Biochemist: The nanobody covers a largely hydrophobic patch of helices and loops on a 3'-5' exonuclease domain-containing protein from Alphaproteobacteria.

The target sequence is: MRFYKNDLPSELLTDEVLSKPVAIDTETTGLSHVHHRLCLVQLCWGDGVCHLVQIDRKLQPAPNLIKLLRQDSDKLFHFARFDVARLYQTFGVLPLGFIYCTKIASRIARTSTDRHSLGELTRSLLGIDISKAEQSSYWGAEVLTDSQKSYAAADVLYLHQIRDKLNQMMEREGLYDLFKVTCDFIRGRVLLDAAGYQIDIFAHHIPRSFG

The starting nanobody is: EVQLLESGGGLVQPGGSLRLSCAASGFTILLEAMSWVRQAPGKGPEWVSGILVVINIIYYADSVQGRFTISRDNSKNTLYLQMNSLRAEDTAVYYCARTALYPGGVPDLGAYILSRGQGTLVTVSS

Computed backbone of the complex, before any changes:
Amino acid sequence: MRFYKNDLPSELLTDEVLSKPVAIDTETTGLSHVHHRLCLVQLCWGDGVCHLVQIDRKLQPAPNLIKLLRQDSDKLFHFARFDVARLYQTFGVLPLGFIYCTKIASRIARTSTDRHSLGELTRSLLGIDISKAEQSSYWGAEVLTDSQKSYAAADVLYLHQIRDKLNQMMEREGLYDLFKVTCDFIRGRVLLDAAGYQIDIFAHHIPRSFG
Amino acid sequence: EVQLLESGGGLVQPGGSLRLSCAASGFTILLEAMSWVRQAPGKGPEWVSGILVVINIIYYADSVQGRFTISRDNSKNTLYLQMNSLRAEDTAVYYCARTALYPGGVPDLGAYILSRGQGTLVTVSS
């Protein structure tokens, strides 16, 4: 595990690294609270090494993160809608390349269950248990605990393996093209979120409590 | 094809005002982060102001805060910079750009700029 403040080191971003799929996750001060700021960006290239970038309360320049997000390589997330929205809100960048969402993949590939959390996927597909102990902890602290760092690293460590399992399932059933088209809408969904359309804009009836 | 066309530059006295315009085509500014960047003679580019248009989050460089106002007209796909209380040090070529949001300060604007126009010259001189 490697820990950085505000940006990735430029030495990490070789042409080889920039061409590979990268697993990405984020931690914030809250999900729906006013001024939900980005606190942490976690990255992994599927090699067992997790990179943690702590984001200062006063946003600093991050040209290396921006460069990475603008590559054509795949970006792997669990629940991409949330993390892509945070990256967009903070850096003004929608990640380029294919945005792979393991939660969407699971919902398409695994219709016999309604359990699609990262913990459930890691357990069901890989036989690995990951902790939820720090899920609701305060990520805005100036110094993160070792427990928080270990939790955050685990959220990206297995996404490549999870993707491979889910891709095998979808290819076996001929569902990958449907999944791909569905993921192509993630950017549109994030822009709708940013514009204040939190509801399912395709629904025939829109709940009055949200507009 | 993406194009950005800046206009409104010129010669102005210290303390004066100018309004720059940037007509965008080939993309919709509503869906972008947009910025004004300037380059003084013999110096590197300097970020001036930026806007995340959809959510109307606006930032200014410390050097222009309170004097410059970024705005846009989405129906005309046009970005504006109102420059008031101009100083000699504001003399530069001003560029409209599609950018990541730049929080001010230093360094590598190249990683932040996706595309920019040809620029418009602003000269502040007695």
């Amino acid at each position: 595990m490697r820990f950085y403040k505000n940006d990735l080191p430029s030495e990490l971003l070789t042409d080889e690294v920039l061409s590979k799929p990268v697993a990405i996750d984020t931690e914030t001060t809250g999900l729906s609270h006013v001024h939900h700021r980005l606190c942490l960006v976690q990255l992994c290239w599927g090699d067992g090494v997790c990179h943690l970038v702590q984001i200062d309360r006063k946003l600093q320049p991050a040209p290396n993160l921006i460069k990475l997000l603008r590559q054509d390589s795949d970006k792997l997330f669990h629940f991409a809608r949330f993390d892509v929205a945070r990256l967009y809100q903070t850096f003004g960048v929608l990640p380029l390349g294919f945005i792979y969402c393991t939660k969407i993949a699971s919902r398409i590939a695994r219709t016999s269950t309604d359990r699609h959390s990262l913990g459930e996927l890691t357990r069901s597909l890989l036989g690995i248990d990951i902790s939820k102990a720090e899920q609701s902890s305060y990520w805005g602290a100036e110094v993160l605990t070792d427990s928080q760092k270990s939790y955050a690293a685990a959220d990206v460590l297995y996404l490549h393996q999870i993707r491979d399992k889910l891709n095998q399932m979808m290819e076996r059933e001929g569902l990958y093209d449907l999944f791909k088209v569905t993921c192509d809408f993630i950017r549109g969904r994030v822009l709708l979120d940013a514009a204040g359309y939190q509801i399912d804009i395709f629904a025939h009836h829109i709940p009055r409590s949200f507009g | 094809e993406v194009q950005l066309l800046e206009s409104g530059g010129g010669l102005v006295q210290p303390g004066g005002s100018l309004r720059l315009s940037c007509a965008a085509s080939g993309f919709t500014i509503l869906l972008e982060a947009m910025s004004w960047v300037r380059q003084a003679p013999g110096k590197g580019p300097e970020w001036v102001s930026g806007i995340l248009v959809v959510i109307n989050i606006i930032y200014y460089a410390d050097s222009v805060q309170g004097r410059f106002t970024i705005s846009r007209d989405n129906s005309k796909n046009t970005l504006y910079l109102q420059m008031n209380s101009l100083r000699a040090e504001d003399t530069a070529v001003y560029y409209c750009a599609r950018t990541a949001l730049y929080p001010g300060g230093v360094p590598d604007l190249g990683a932040y700029i996706l595309s920019r126009g040809q620029g418009t010259l602003v000269t502040v001189s007695s």

How do the two meet?

Structural biologist: Numbering sequentially along each chain, CDR3 lies across the target's L59 to R70 and its F91 and G92. CDR1 and CDR2 cover the target's Y88, L191, A194 and A195. All structures and binding effects here are computed, with nothing measured in an experiment.

Biochemist: With the start as the running best, what does A100→V + G104→W do?

Structural biologist: In CDR3, A100 rests against the target's I66, and G104 grazes its P61. The pair is predicted to destabilize the complex. The variant cannot be placed reliably. Added bulk may crowd the loop, but I cannot blame either edit alone.

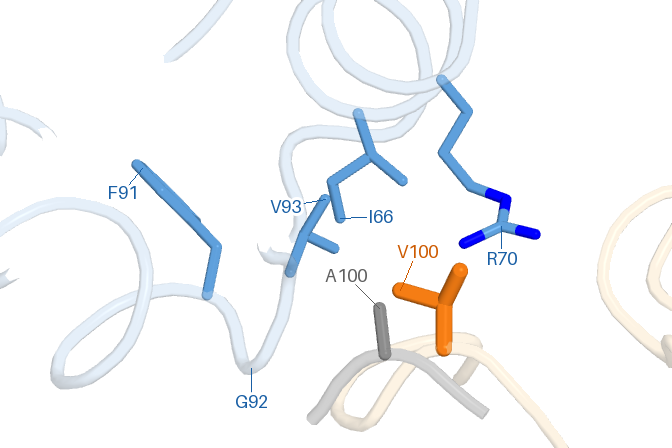
A100→V near target I66, F91 and G92, with the old side chain gray, the new one orange and target residues blue. Only one of the repeated predictions is pictured each time, with dashes for its possible hydrogen bonds; the text goes by what most predictions agree on, which may be fewer bonds.

Biochemist: What about L101→I + P103→M?

Structural biologist: L101 touches the target's F91 and G92 and forms a backbone-to-backbone hydrogen bond with F91. P103 lies against the target's L59, Q60 and P61. This variant is a poorer predicted binder, with no dependable placement. Branching near the backbone or losing proline's rigidity could reshape CDR3.

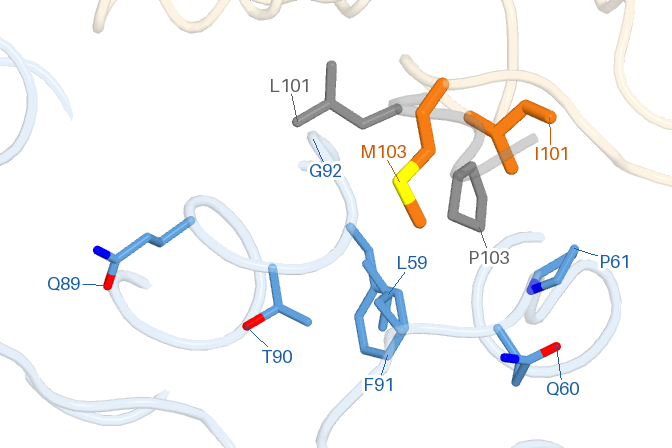
L101→I + P103→M beside target L59, P61, F91 and G92.

Biochemist: And A100→G alone?

Structural biologist: That removes the methyl group touching the target's I66, and the nanobody is predicted to bind more weakly. Its new contacts are uncertain, but glycine probably gives up a small hydrophobic contact and loosens the loop.

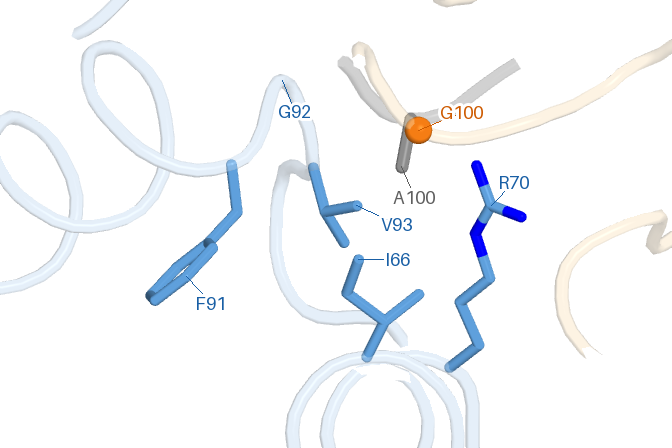
A100→G with target I66, R70 and V93.

Biochemist: How does L31→A + D108→M fare?

Structural biologist: L31 in CDR1 meets the target's L191, while D108 in CDR3 skims its P63. Together the edits are predicted to be damaging, and no clear arrangement emerges. Losing the contact between leucines is a plausible cause, though the methionine may contribute.

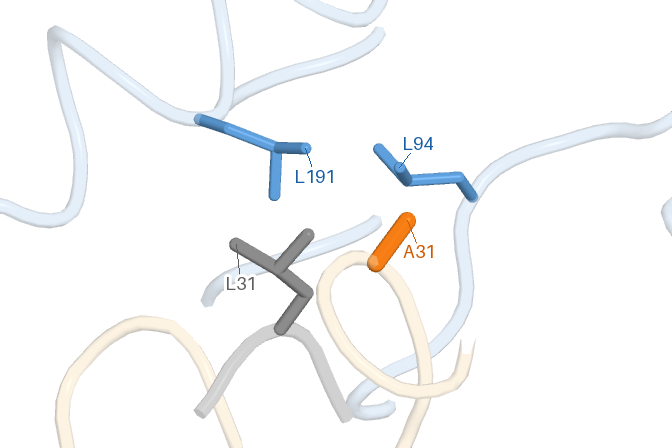
L31→A beside target L94 and L191.

Biochemist: What happens with Y102→E + A111→W?

Structural biologist: In CDR3, Y102 brushes the target's P61. A111 touches the target's P63, and its backbone hydrogen-bonds to R70 there. Predicted binding is weaker, and the geometry is uncertain. Either the new charge or the large indole could be responsible.

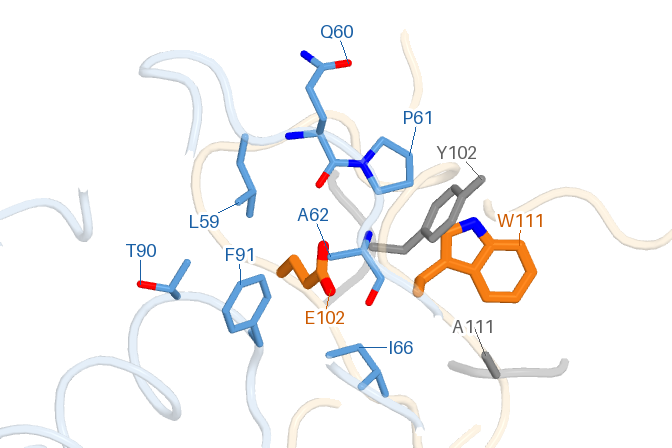
Y102→E + A111→W laid onto the earlier pose, near target P61, A62 and I66.

Biochemist: And A111→M by itself?

Structural biologist: It replaces the same alanine beside the target's P63 and R70, and gives a poorer predicted binder. Without a reliable placement, I can only infer that a long side chain fits badly here. The start remains the running best.

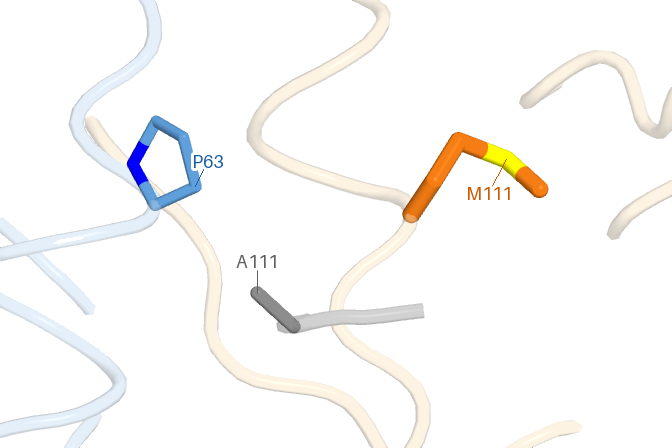
A111→M laid onto the earlier pose, beside target P63.

Biochemist: What does L114→F do?

Structural biologist: L114, late in CDR3, only just reaches the target's R70. The variant is predicted to bind far more tightly and becomes the running best. F114 lies against the target's R70 and V93, and the binder's L31 gains a backbone hydrogen bond to target Y88. The flat ring probably covers the arginine and valine more fully than leucine can.

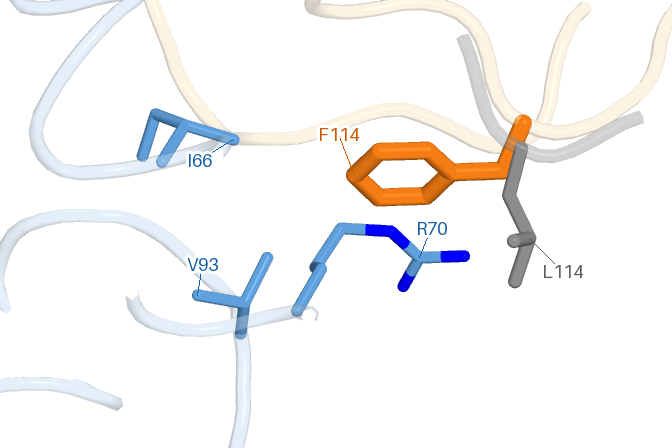
L114→F among target I66, R70 and V93.

Biochemist: Keeping F114, what about L101→F?

Structural biologist: L101 contacts the target's F91, and their backbones share a hydrogen bond. The edit is predicted to destabilize the complex greatly, leaving no trustworthy arrangement. A ring may be too bulky to let those backbones meet.

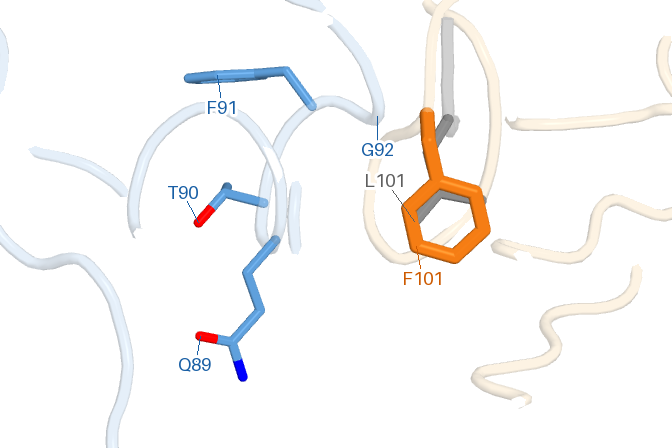
L101→F laid onto the earlier pose, near target T90, F91 and G92.

Biochemist: And F114→S?

Structural biologist: The ring rests on the target's R70 and V93, and replacing it is predicted to be damaging. Serine scarcely reaches R70. The binder's A111 and Y112 regain backbone hydrogen bonds to that arginine, but these apparently cannot make up for the lost nonpolar surface.

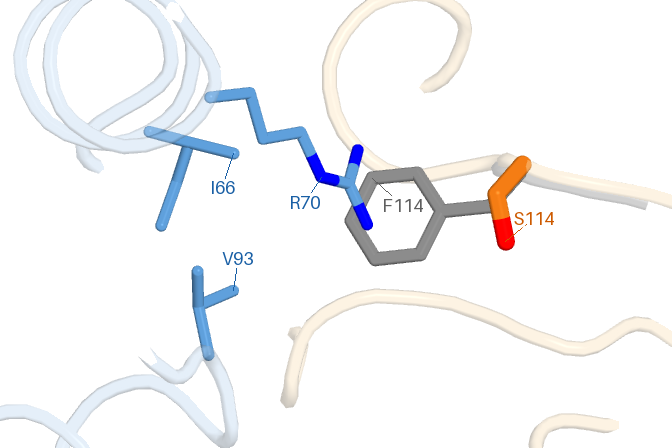
F114→S beside target I66, R70 and V93.

Biochemist: How about A33→V + F114→W?

Structural biologist: A33 in CDR1 touches the target's G92, and F114 its R70 and V93. This variant is predicted to bind more weakly. V33 keeps its contact, while W114 holds target R70 but loses V93. Elsewhere, the binder's Y59 and Y102 replace P103 against target L59, and its V54 leaves target Y88. Either larger side chain might be nudging the interface out of register.

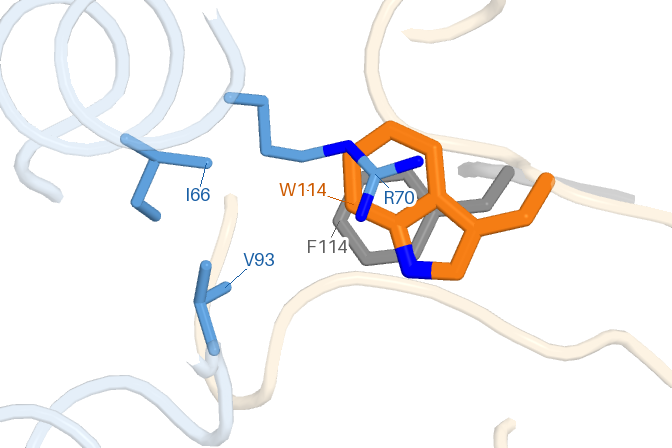
F114→W beside target I66, R70 and V93.

Biochemist: What follows from T99→I?

Structural biologist: T99 in CDR3 makes only glancing contact with the target's G92. The variant is a far poorer predicted binder and cannot be placed with confidence. That small contact doesn't explain the result; perhaps threonine helps maintain the loop's shape.

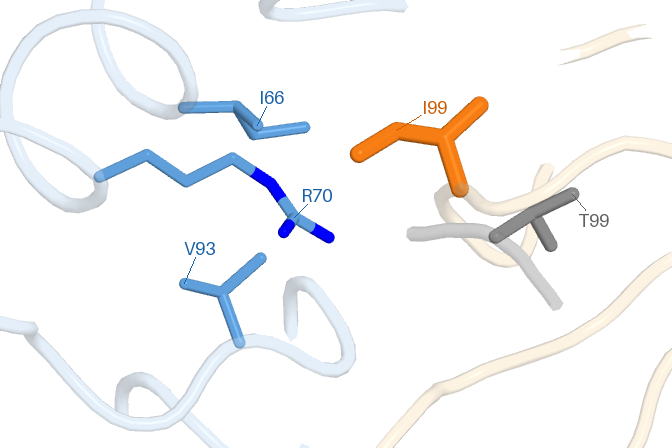
T99→I with target I66, R70 and V93.

Biochemist: And L101→G + Y112→G?

Structural biologist: L101 sits against the target's F91. Y112 covers the target's A62, P63 and I66 and hydrogen-bonds to the A62 backbone. Removing both side chains is predicted to be severely damaging. No clear binding mode remains, probably because CDR3 loses contact surface and gains flexibility, though the two edits' shares are unknown.

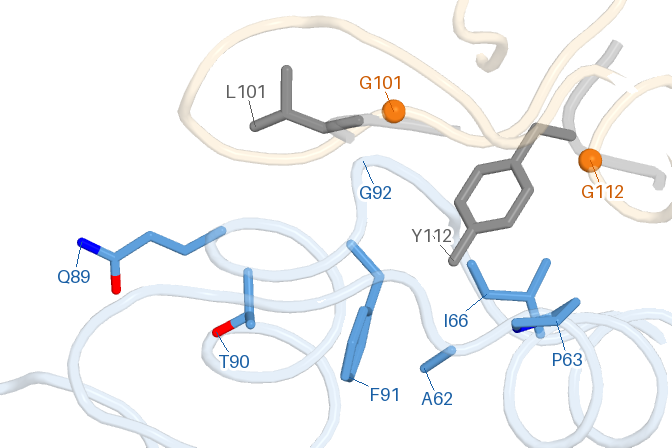
L101→G + Y112→G near target A62, P63, I66 and F91.

Biochemist: What about V54→I + V106→S?

Structural biologist: V54 in CDR2 touches the target's Y88, A194 and A195, while V106 in CDR3 grazes its P61. The pair is predicted to stabilize the complex, and both edits join the running best. I54 contacts the target's Y88, L191 and A195, while S106 stays peripheral. Isoleucine's extra carbon may fill this hydrophobic patch better, but its effect isn't separated from the serine's.

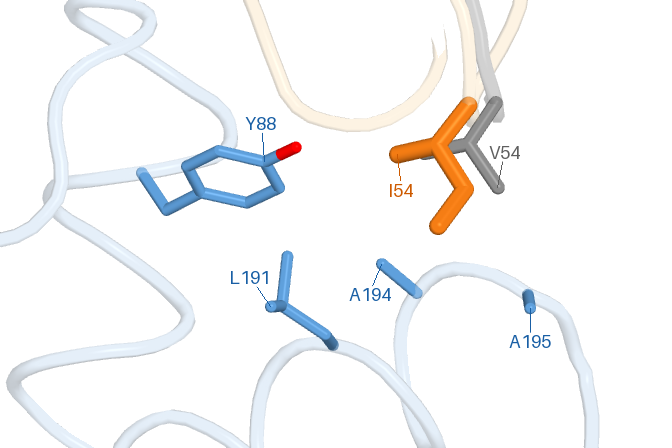
V54→I among target Y88, L191, A194 and A195.

Biochemist: From there, how does I57→E + F114→H do?

Structural biologist: I57 in CDR2 brushes the target's Q89, and F114 now spans its I66, R70 and V93. Predicted binding is much weaker, with no reliable geometry. The smaller, more polar histidine may suit that patch poorly, and the glutamate could carry its own cost.

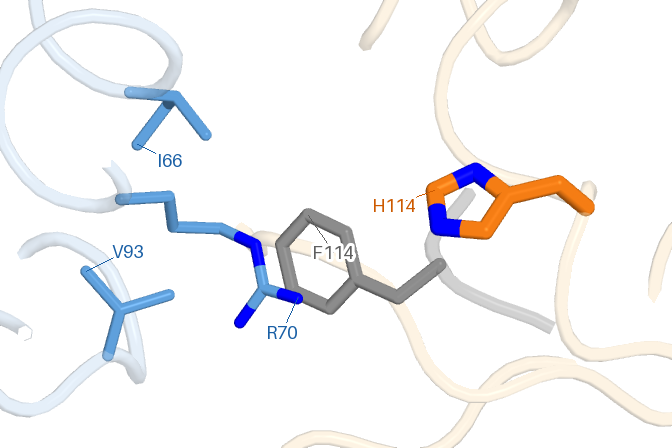
F114→H laid onto the earlier pose, beside target I66, R70 and V93.

Biochemist: And P103→M + D108→Y?

Structural biologist: P103 lies along the target's L59, Q60 and P61, and D108 lightly touches its P63. These edits are predicted to destabilize the complex substantially. The nanobody shifts: M103 makes a backbone hydrogen bond with target T90, Y108 has no lasting contact, and the binder's E32 forms a salt bridge with target R70. Meanwhile L31 loses target Y88 and L191, and I54 also leaves Y88. The new polar contacts seem a poor exchange for the original fit.

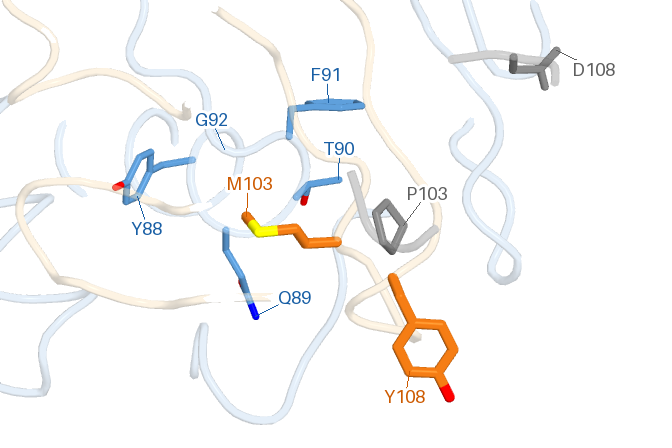
P103→M + D108→Y near target Y88, T90 and F91, with the old binder laid onto the new pose.

Biochemist: What does L52→K + F114→Y do?

Structural biologist: L52 in CDR2 meets the target's Y88 and G92, and F114 its I66, R70 and V93. The result is a much poorer predicted binder whose position is unresolved. Burying lysine's charge or tyrosine's hydroxyl without a partner could explain it.

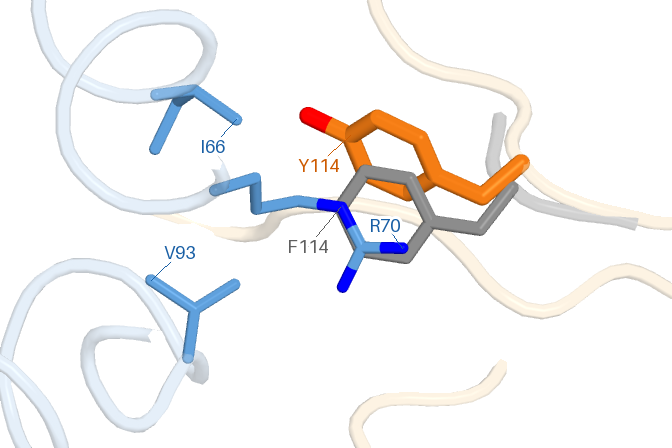
F114→Y laid onto the earlier pose, beside target I66, R70 and V93.

Biochemist: How about V53→A + I57→K?

Structural biologist: In CDR2, V53 has no consistent target contact, and I57 just reaches the target's Q89. The combination is predicted to be advantageous and becomes the running best. Neither new residue touches the target steadily, and the binder's L52 and I55 lose contacts with target G92 and Y88, respectively. The contacts don't account for this gain.

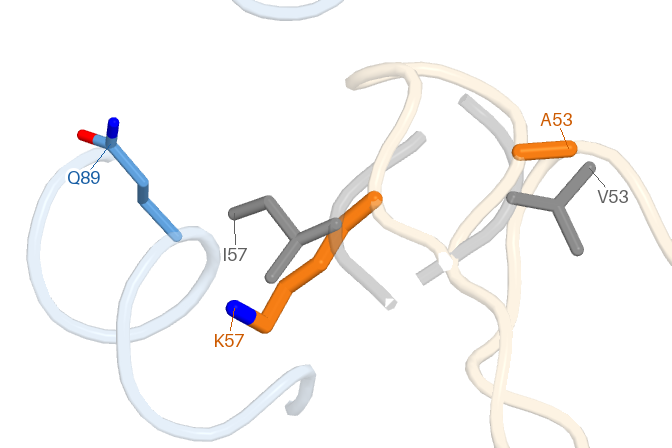
V53→A + I57→K with target Q89.

Biochemist: And G104→S + Y112→R?

Structural biologist: G104 skims the target's P61, while Y112 covers its A62, P63 and I66 and hydrogen-bonds to the A62 backbone. The variant is predicted to bind far more weakly, so the running best stands. No convincing placement emerges. Arginine probably replaces the ring poorly and brings positive charge near the target's R70, though serine might also strain the loop.

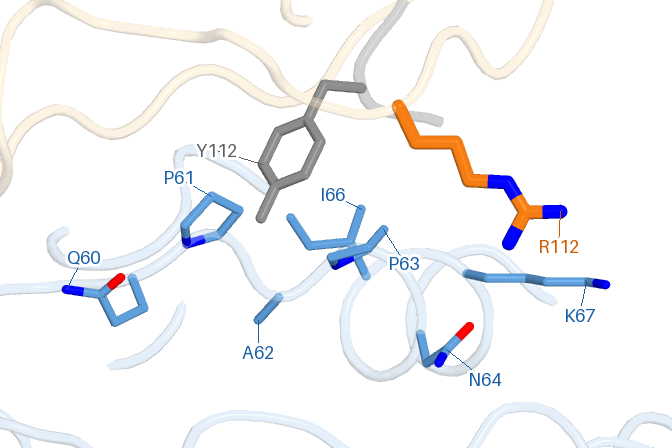
Y112→R near target A62, P63, I66 and K67.

Biochemist: Which design is best overall?

Structural biologist: The one carrying V53→A + V54→I + I57→K + V106→S + L114→F. It is predicted to bind far more tightly than the start, with a confidently modelled interface.

Its sequence is: EVQLLESGGGLVQPGGSLRLSCAASGFTILLEAMSWVRQAPGKGPEWVSGILAIINKIYYADSVQGRFTISRDNSKNTLYLQMNSLRAEDTAVYYCARTALYPGGSPDLGAYIFSRGQGTLVTVSS

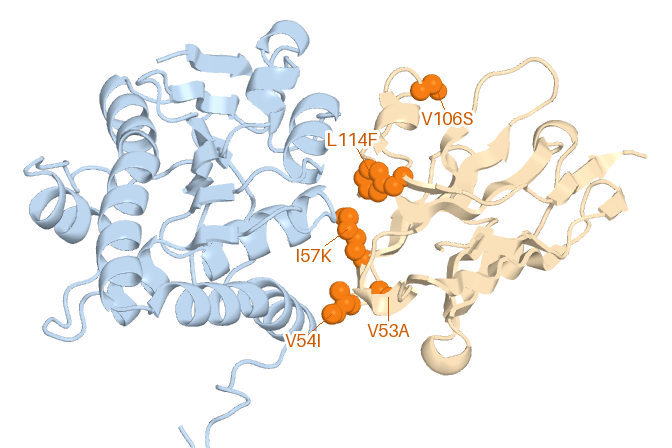
The final complex, with the target pale blue, the binder pale orange and side chains that differ from the start as orange spheres.

Biochemist: So what does this target want from a binder?

Structural biologist: The predictions favor closely fitted hydrophobic side chains, supported by hydrogen bonds involving the backbone. The clearest preference is phenylalanine at binder position 114, against the target's I66, R70 and V93. It outperforms leucine and serine directly, while other aromatics there fare worse only in paired edits.

Elsewhere in CDR3, they favor alanine at 100 and 111, threonine at 99, and leucine at 101, whose backbone pairs with target F91. Paired edits also suggest keeping P103 along the target's L59 to P61, and Y112 over its A62, P63 and I66. In CDR1 and CDR2, the aliphatic L31, L52, I54 and I55 cover the patch around target Y88, L191 and A194. Polar residues are accommodated at the binder's peripheral positions 57 and 106.

The predictions argue against enlarging the binder's L101 or A111, trimming its contact residues to glycine and, less certainly, placing charges against the target's hydrophobic patches.